The target is a bacterial plasmid stabilization system protein.

Target sequence: MYKVVLTRKAKAFYANADKVLARKIAKSFDILEQTPYQHPNIKFLKGELKGYYRYRVGDYRIIYEIDDQIIQVIVIKIAHRSQVY

Starting minibinder sequence: MRRRYTLQLILHPPDSPISPAEAARRAEAFLRRRLGPLAARSKLRVTARNGYLTITADGPSRRPYAPPPSGEAAVLDRRLNRAAAELERRLQ

Predicted complex (target, then binder):
């Protein structure tokens, strides 16, 4: 089972999210702890974000990478879908 | 059982020859100065891995991304995030 860790910017976004969005994001982290590679809301990214994954939460995207050597999911940022790219 | 507070800072490669390990040591020293005795009581450590500085500390929070509910753990979270933001700007 993976450990989900956040960058400072991702943590700040989460801390400033309203309660409804924060709850949805927290549930998404529970899924990333179990199945960070494969889920209907997960896609492997291309282009400038090659090597990262995104998890869809409504209109928002969780951008993350996976470190299998230490079994961690590193959440890089959380942003509105219009601001991810 | 220890609970680990974890916060990641993106470590951008500097133009300087400072190694990731040295960057972690300097970051730890910086944070210890800003947090004072709180750093020692929480066993604050900084390590470097794969382009990140990883800050860890003992705390009551079970999840590293949830704020601690009250008391000294909440003080640690607020002060550490403030100091880490300052540190992150200096790494740019």
């Amino acid at each position: 089972m993976y450990k989900v860790v956040l960058t400072r910017k991702a943590k700040a976004f989460y801390a400033n999210a309203d309660k409804v969005l924060a709850r949805k994001i927290a549930k998404s982290f529970d899924i990333l702890e179990q199945t960070p590679y494969q889920h209907p809301n997960i896609k492997f990214l291309k282009g400038e974000l090659k090597g990262y994954y995104r998890y869809r939460v409504g209109d928002y995207r969780i951008i993350y990478e996976i470190d299998d050597q230490i079994i961690q999911v590193i959440v890089i940022k959380i942003a509105h879908r219009s601001q991810v790219y | 059982m220890r609970r680990r507070y974890t916060l990641q800072l993106i470590l951008h490669p500097p133009d300087s020859p400072i190694s990731p390990a040295e960057a972690a040591r300097r970051a730890e020293a910086f944070l210890r100065r800003r947090l004072g005795p709180l750093a020692a009581r929480s066993k604050l450590r900084v390590t470097a891995r794969n382009g990140y500085l990883t800050i860890t500390a003992d705390g009551p929070s079970r999840r590293p991304y949830a704020p601690p509910p009250s008391g000294e753990a909440a003080v640690l979270d607020r002060r550490l995030n403030r100091a880490a933001a300052e540190l992150e700007r200096r790494l740019q």

All structures and binding outcomes here are computed predictions, with no experimental measurement behind them.

Trial 1 compares p.Arg49Asn with the running best, here the starting design: predicted binding is weaker. The substitution replaces a long, positive side chain in the binder's second strand with a short, neutral one. Neither design settles into a reliable position on the target, so contacts cannot explain the difference. Arg49 stays.

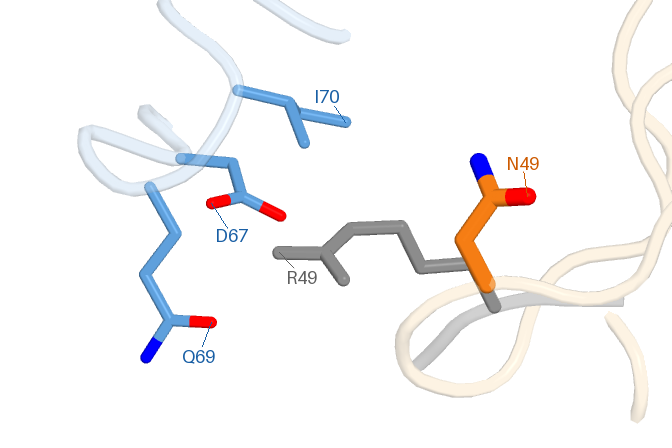
Close-up of p.Arg49Asn with target Asp67, Gln69 and Ile70, showing the old side chain in gray, the new one in orange and target residues in blue. Here and below, any dashes link polar atoms that lie close in one sampled model; the description keeps to bonds found in a majority of the models.

With p.Leu7Ile, p.Ile10Phe and p.Ala66Glu in place in trial 2, the binder is predicted to underperform the running best. Two substitutions reshape hydrophobic side chains in the first strand, and the third adds a negative charge to a loop. The binding mode remains uncertain and their effects cannot be separated. None is kept.

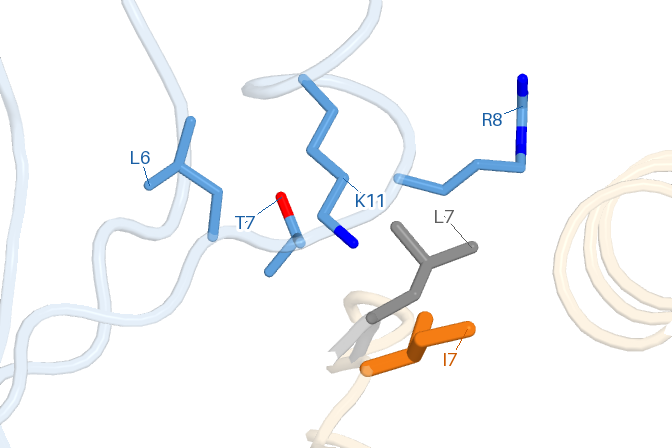
Close-up of p.Leu7Ile with target Leu6, Thr7, Arg8 and Lys11.

In trial 3, predicted affinity for the variant with p.Tyr65Trp and p.Asn81Asp goes up. A defined complex now appears. Binder Trp65, in a loop, lies against target Val4, Leu6, Tyr14, Ala26, Phe29 and Glu33, and makes a backbone-mediated hydrogen bond with Tyr14. Binder Asp81, in the third helix, only grazes target Arg8. The broad indole ring suits this mostly hydrophobic patch and plausibly acts as an anchor, though the trial does not isolate it. Both substitutions enter the running best.

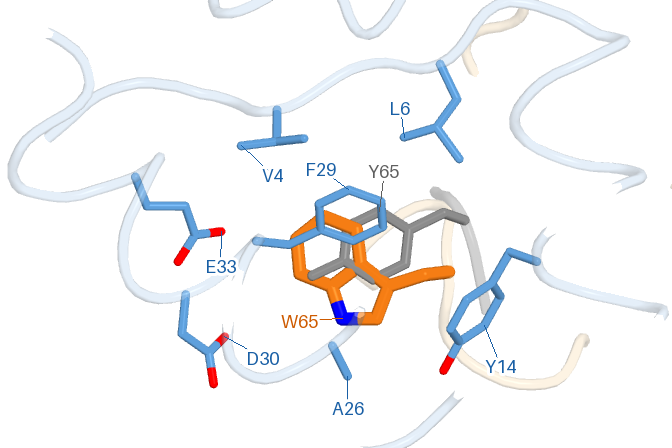
Close-up of p.Tyr65Trp with target Val4, Leu6, Tyr14, Ala26, Phe29, Asp30 and Glu33.

The trial 4 variant, carrying p.Gln8Met, p.Leu9Asp and p.Trp65Leu, should bind the target much less tightly than the running best. Beforehand, binder Gln8 rests on target Val5, binder Leu9 on target Arg8, and Trp65 on the hydrophobic patch; afterwards the complex is poorly defined. Leucine offers less surface than tryptophan, and aspartate puts a charge where a nonpolar strand residue was. Either could be costly, but no single substitution can be blamed, and the set is dropped.

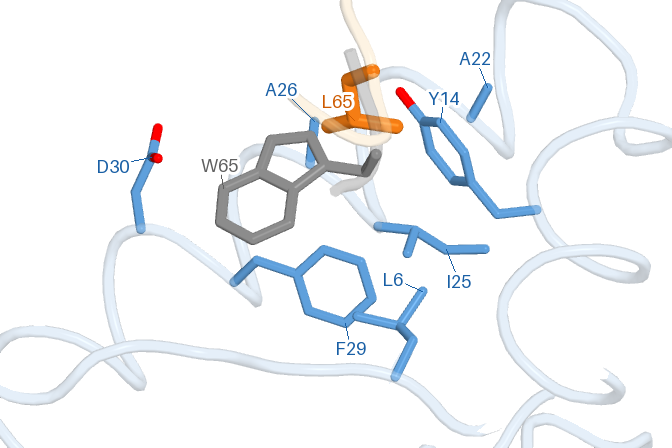
Close-up of p.Trp65Leu, laid onto the earlier design's pose, with target residues including Leu6, Tyr14, Ala26 and Phe29.

Due to p.Leu7Ala in trial 5, the modelled interaction is severely undermined. Binder Leu7 only brushes target Lys11, yet with alanine the binder has no dependable placement. So light a contact does not explain the loss. A side chain larger than alanine may be needed to support the first strand within the binder's own fold, and Leu7 is retained.

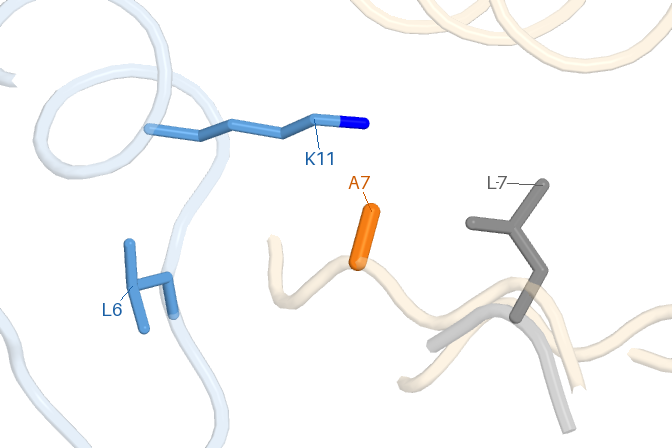
Close-up of p.Leu7Ala, laid onto the earlier design's pose, with target Leu6 and Lys11.

Trial 6 sets p.His12Phe against the running best: predicted binding is much stronger. Neither side chain at this loop position keeps a lasting contact with the target. The changes are in the preceding strand, where binder Gln8 gains packing on target Arg8 and Lys11, binder Leu9 gains target Val5, and binder Ile10 leaves target Thr7. Phenylalanine may therefore act indirectly, by changing how that strand is seated. It is carried forward.

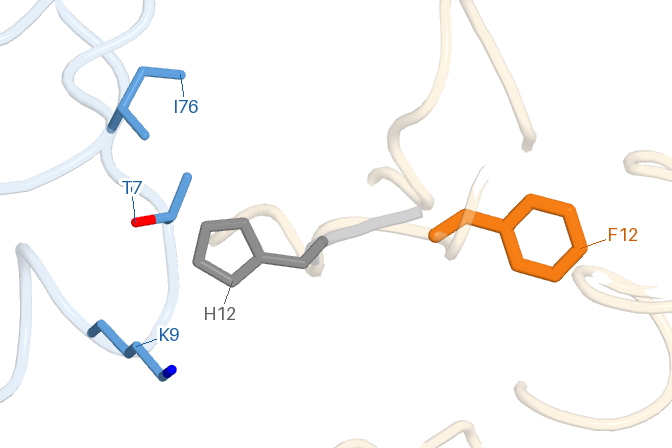
Close-up of p.His12Phe with target Thr7, Lys9 and Ile76.

With p.Gln8Met in place in trial 7, the binder is expected to outperform the running best. Met8 lies against target Arg8 and Lys11, just as Gln8 does. Both target residues have long hydrocarbon stems beneath their charges, which a flexible, nonpolar methionine probably suits better than an amide. Met8 joins the running best, and its benefit here shows that a substitution from a losing set, as in trial 4, can be useful in another context.

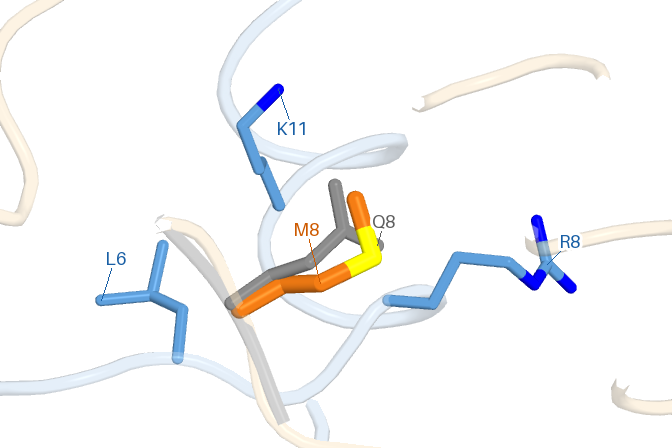
Close-up of p.Gln8Met with target Leu6, Arg8 and Lys11.

In trial 8, predicted affinity for the p.Val75Glu variant stays about the same. This position in the binder's third helix makes no persistent target contact with either residue, so the added charge apparently has nothing on the target to attract or repel. The running best keeps Val75.

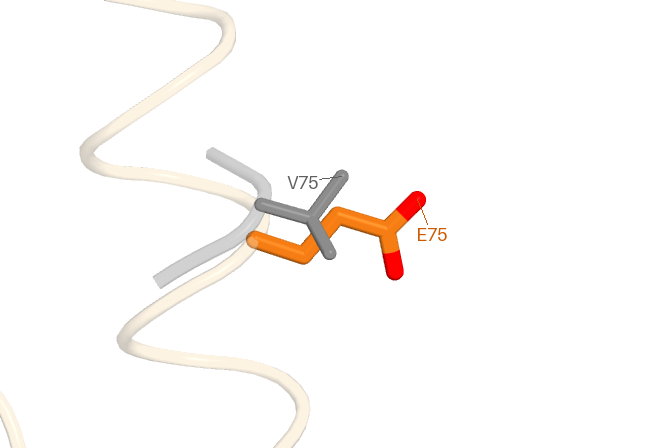
Close-up of p.Val75Glu, with no target residue near enough to be drawn.

The p.Tyr52Val variant of trial 9 should bind the target less tightly than the running best. From the third strand, binder Tyr52 hydrogen-bonds to target Glu65 and packs against Glu65, Ile74 and Ile76. Valine, short and without a hydroxyl, holds none of these. The binder also loses the hydrogen bond from its Asn50 to target Asp67 and the salt bridge from its Asp81 to target Lys11. New contacts from binder Leu7, Leu9 and Leu11 to target Lys11, Leu6 and Thr7, respectively, seem not to compensate. Tyr52 stays.

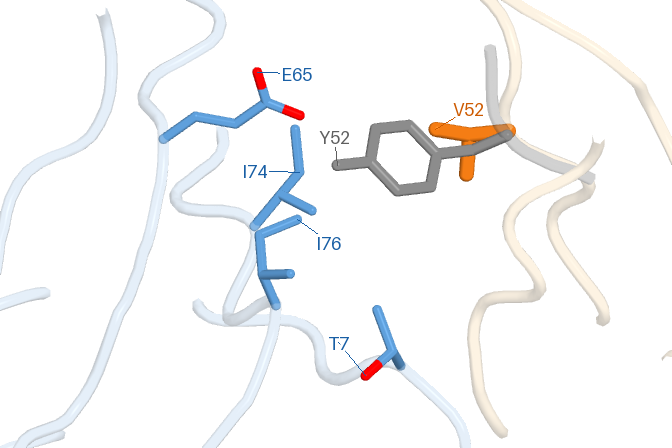
Close-up of p.Tyr52Val with target Thr7, Glu65, Ile74 and Ile76.

Due to p.Thr6Arg in trial 10, the interaction is predicted to be undermined. Arginine preserves the packing of binder Thr6 on target Val5 and adds a hydrogen bond to target Gln72, so the contacts do not account for the decline. Threonine's branched side chain favors strands, which may matter more here than an extra polar contact. The substitution is discarded.

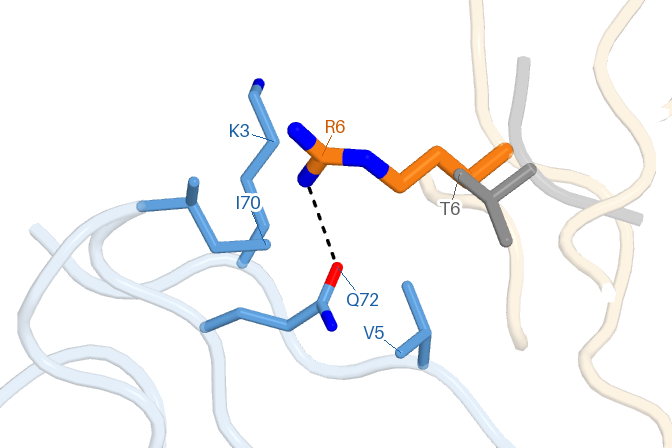
Close-up of p.Thr6Arg with target Lys3, Val5, Ile70 and Gln72.

Trial 11 weighs p.Leu7Arg against the running best: predicted binding is roughly equivalent. Like leucine, arginine only skims target Lys11. Elsewhere, binder Trp65 gains packing on target Glu33 and binder Glu88 on target Lys9, without evident benefit. Given the result with alanine, position 7 seems to need bulk more than a particular chemistry. Leu7 remains.

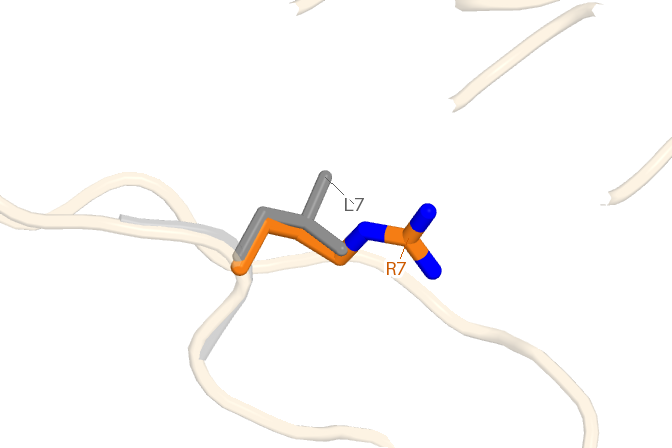
Close-up of p.Leu7Arg, with no target residue within drawing range.

With p.Asn50Phe in place in trial 12, the binder is computed to underperform the running best. Binder Asn50, in a loop, hydrogen-bonds to target Asp67. The phenyl ring cannot replace that bond and finds no stable contact of its own, although binder Leu11 gains packing on target Thr7. The carboxylate probably favors a small polar partner, and Asn50 is kept.

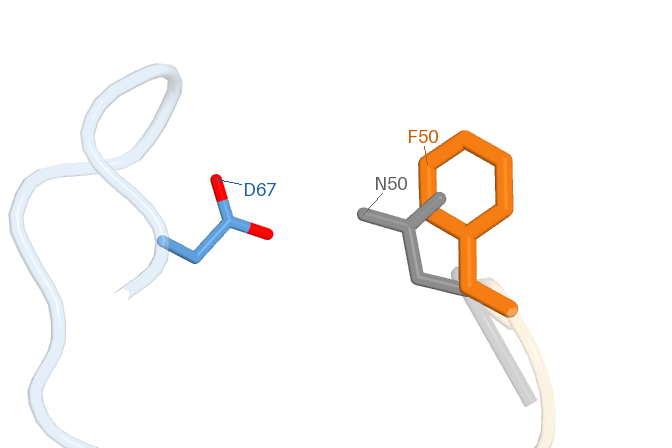
Close-up of p.Asn50Phe with target Asp67.

In trial 13, predicted affinity for the variant with p.Arg63Glu, p.Asp77Glu and p.Glu88Thr goes down sharply. Binder Arg63 forms salt bridges from its loop to target Asp30 and Glu33, whereas glutamate there puts a negative charge beside Glu33. In the third helix, Glu77 preserves the salt bridge of Asp77 to target Lys11 and adds packing, but Thr88 retains only a glancing touch where Glu88 packs and pairs with target Arg8.

Binder Ala84 and Ala85 also leave Arg8 and binder Asp81 loses its bridge to Lys11, while binder Leu7 gains a backbone hydrogen bond to Lys11. Disrupted charge pairing at both sites is a likely cause, although the shares are unknown. All three substitutions are dropped.

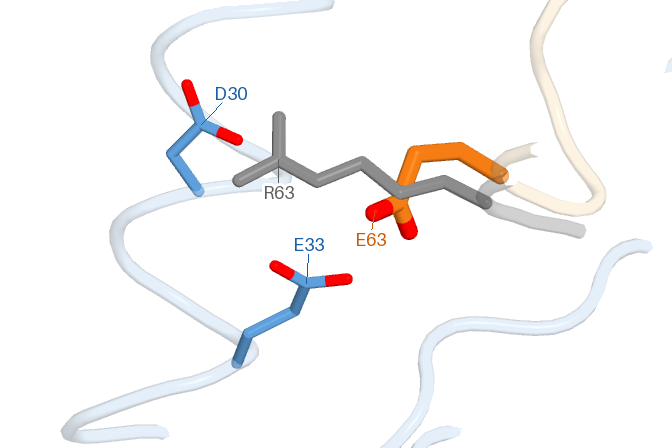
Close-up of p.Arg63Glu with target Asp30 and Glu33.

The p.Trp65Asp variant of trial 14 should bind the target far less tightly than the running best. Binder Trp65 covers target Val4, Leu6, Tyr14, Ala26 and Phe29 and hydrogen-bonds to Glu33; with aspartate, no convincing complex forms. A small, negative side chain is poorly suited to a hydrophobic patch bordered by acidic residues. This lone substitution supports the reading of Trp65 as an anchor, and the tryptophan stays.

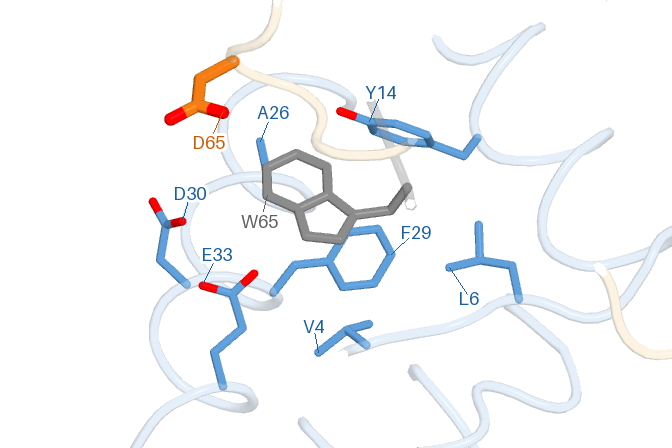
Close-up of p.Trp65Asp, laid onto the earlier design's pose, with target residues including Val4, Leu6, Tyr14, Phe29 and Glu33.

Due to p.Pro64Gln and p.Ala84Pro in trial 15, the predicted interaction is badly undermined. Binder Pro64 rests against target Lys3 and Val5, and binder Ala84 against target Arg8, but the variant cannot be placed with confidence. Removing one proline may loosen the loop that presents Trp65, while introducing another may distort the third helix. The trial cannot distinguish these explanations, and neither substitution is kept.

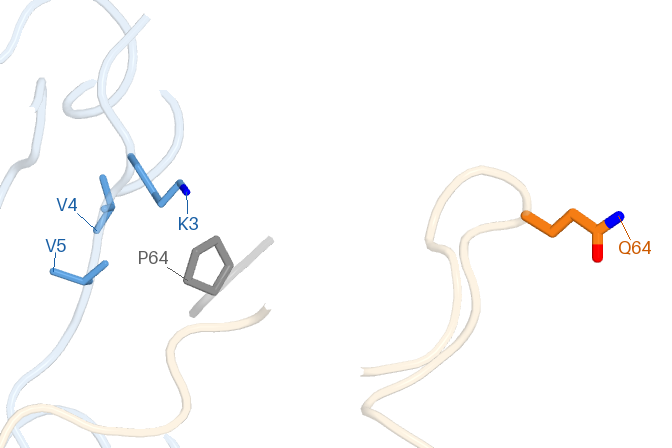
Close-up of p.Pro64Gln, laid onto the earlier design's pose, with target Lys3, Val4 and Val5.

Trial 16 compares p.Met8Arg plus p.Arg63Ser with the running best: predicted binding is much weaker. The packing of binder Met8 on target Arg8 and Lys11, and the bridges from binder Arg63 to target Asp30 and Glu33, give way to an unresolved binding mode. Arginine at position 8 would face positive residues, and serine at position 63 has no charge to offer the acidic pair. Either mismatch could be responsible, and both substitutions are set aside.

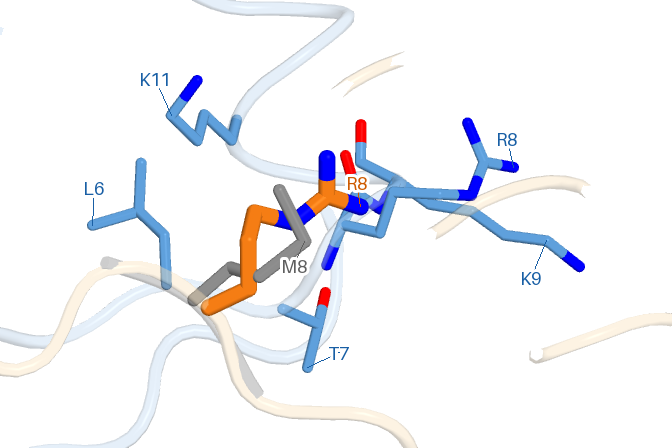
Close-up of p.Met8Arg, laid onto the earlier design's pose, with target Leu6, Thr7, Arg8, Lys9 and Lys11.

With p.Leu7Ile, p.Ser42Ala and p.Ala85Val in place in trial 17, the binder is predicted to outperform the running best. Contacts change little: binder Ile7 still grazes target Lys11, position 42 in the second helix has no sustained target contact, and Val85 packs on target Arg8 as Ala85 does. Isoleucine may favor the strand, alanine may steady the helix, and valine may cover more of the arginine's stem. None can be credited alone, and all three are carried forward.

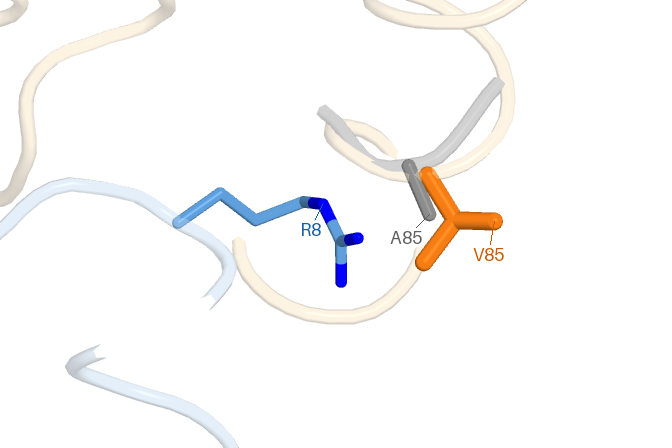
Close-up of p.Ala85Val with target Arg8.

In trial 18, predicted affinity for the p.Asp81Glu variant is essentially unchanged. Binder Asp81 forms a salt bridge with target Lys11, while the longer glutamate packs and pairs with target Arg8 instead. Exchanging one positive partner for another appears to be an even trade. Asp81 remains.

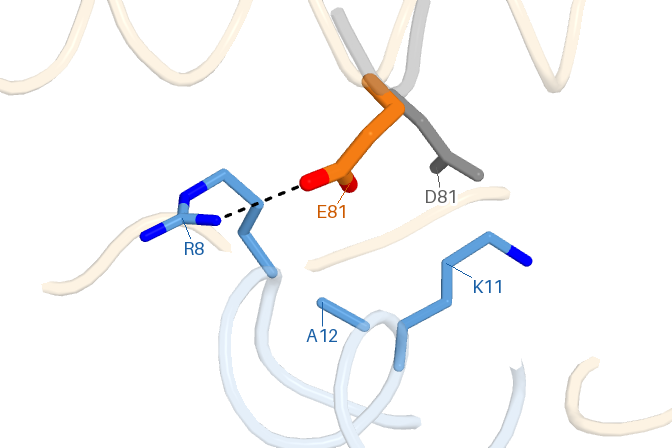
Close-up of p.Asp81Glu with target Arg8, Lys11 and Ala12.

The p.Glu88Gly variant of trial 19 should bind the target much less tightly than the running best. Binder Glu88 both lies along target Arg8 and forms a salt bridge with it, and glycine maintains neither contact. Glycine may also destabilize the helix. The result is consistent with lost charge pairing at this position contributing to the drop in trial 13. Glu88 stays.

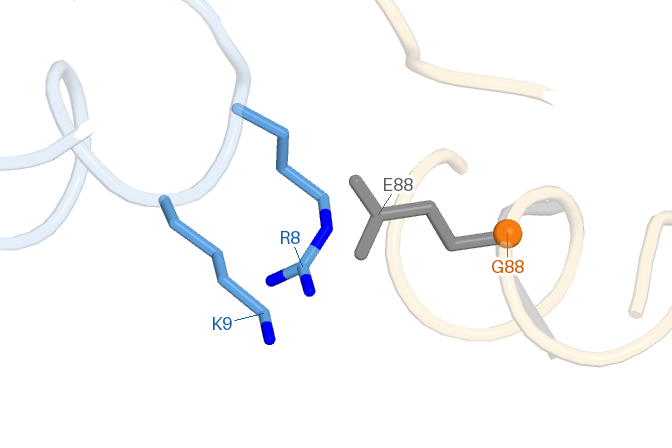
Close-up of p.Glu88Gly with target Arg8 and Lys9.

The best design overall comes from trial 17 and carries p.Leu7Ile, p.Gln8Met, p.His12Phe, p.Ser42Ala, p.Tyr65Trp, p.Asn81Asp and p.Ala85Val. Its interface is modelled with confidence, and its predicted binding is far stronger than that of the starting design.

Final sequence: MRRRYTIMLILFPPDSPISPAEAARRAEAFLRRRLGPLAARAKLRVTARNGYLTITADGPSRRPWAPPPSGEAAVLDRRLDRAAVELERRLQ

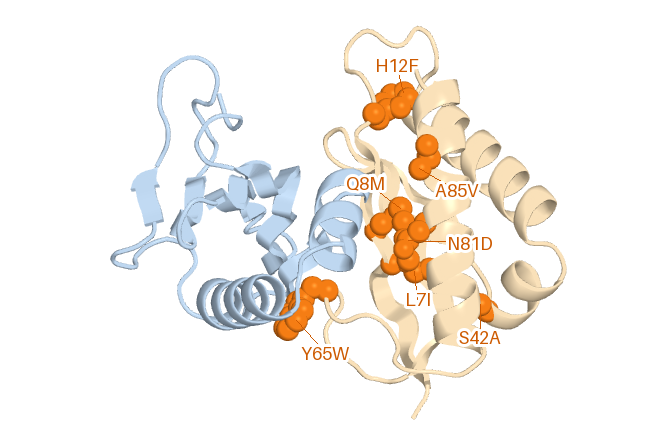
The whole final complex, with the target in pale blue, the binder in pale orange and side chains that differ from the start as orange spheres.

Against this target, the predictions favor tryptophan at binder position 65, covering the patch formed by target Val4, Leu6, Tyr14, Ala26 and Phe29. Beside it, the best design has Pro64 on target Val5 and a positive Arg63 facing target Asp30 and Glu33. Target Arg8 and Lys11 are best met by acidic residues at binder positions 77, 81 and 88, with nonpolar packing from Met8, Ala84 and Val85.

The favored first strand sets Thr6 against target Val5, while Leu9 packs on target Val5, Thr7 and Ile74 and pairs backbone to backbone with target Leu6 and Arg8. A substantial side chain at binder position 7 and phenylalanine at 12 seem to help indirectly. Binder Tyr52 supplies a ring and hydroxyl for target Glu65, Ile74 and Ile76, while binder Asn50 and Arg49 provide a hydrogen bond and a salt bridge to target Asp67.

The predictions disfavor shrinking binder positions 7, 52, 65 or 88, placing arginine at 6, and replacing the polar Asn50 with phenylalanine. With less certainty, because these changes come only in combinations, they also argue against like charges facing the target's charged patches, aspartate at binder position 9, and proline within the third helix.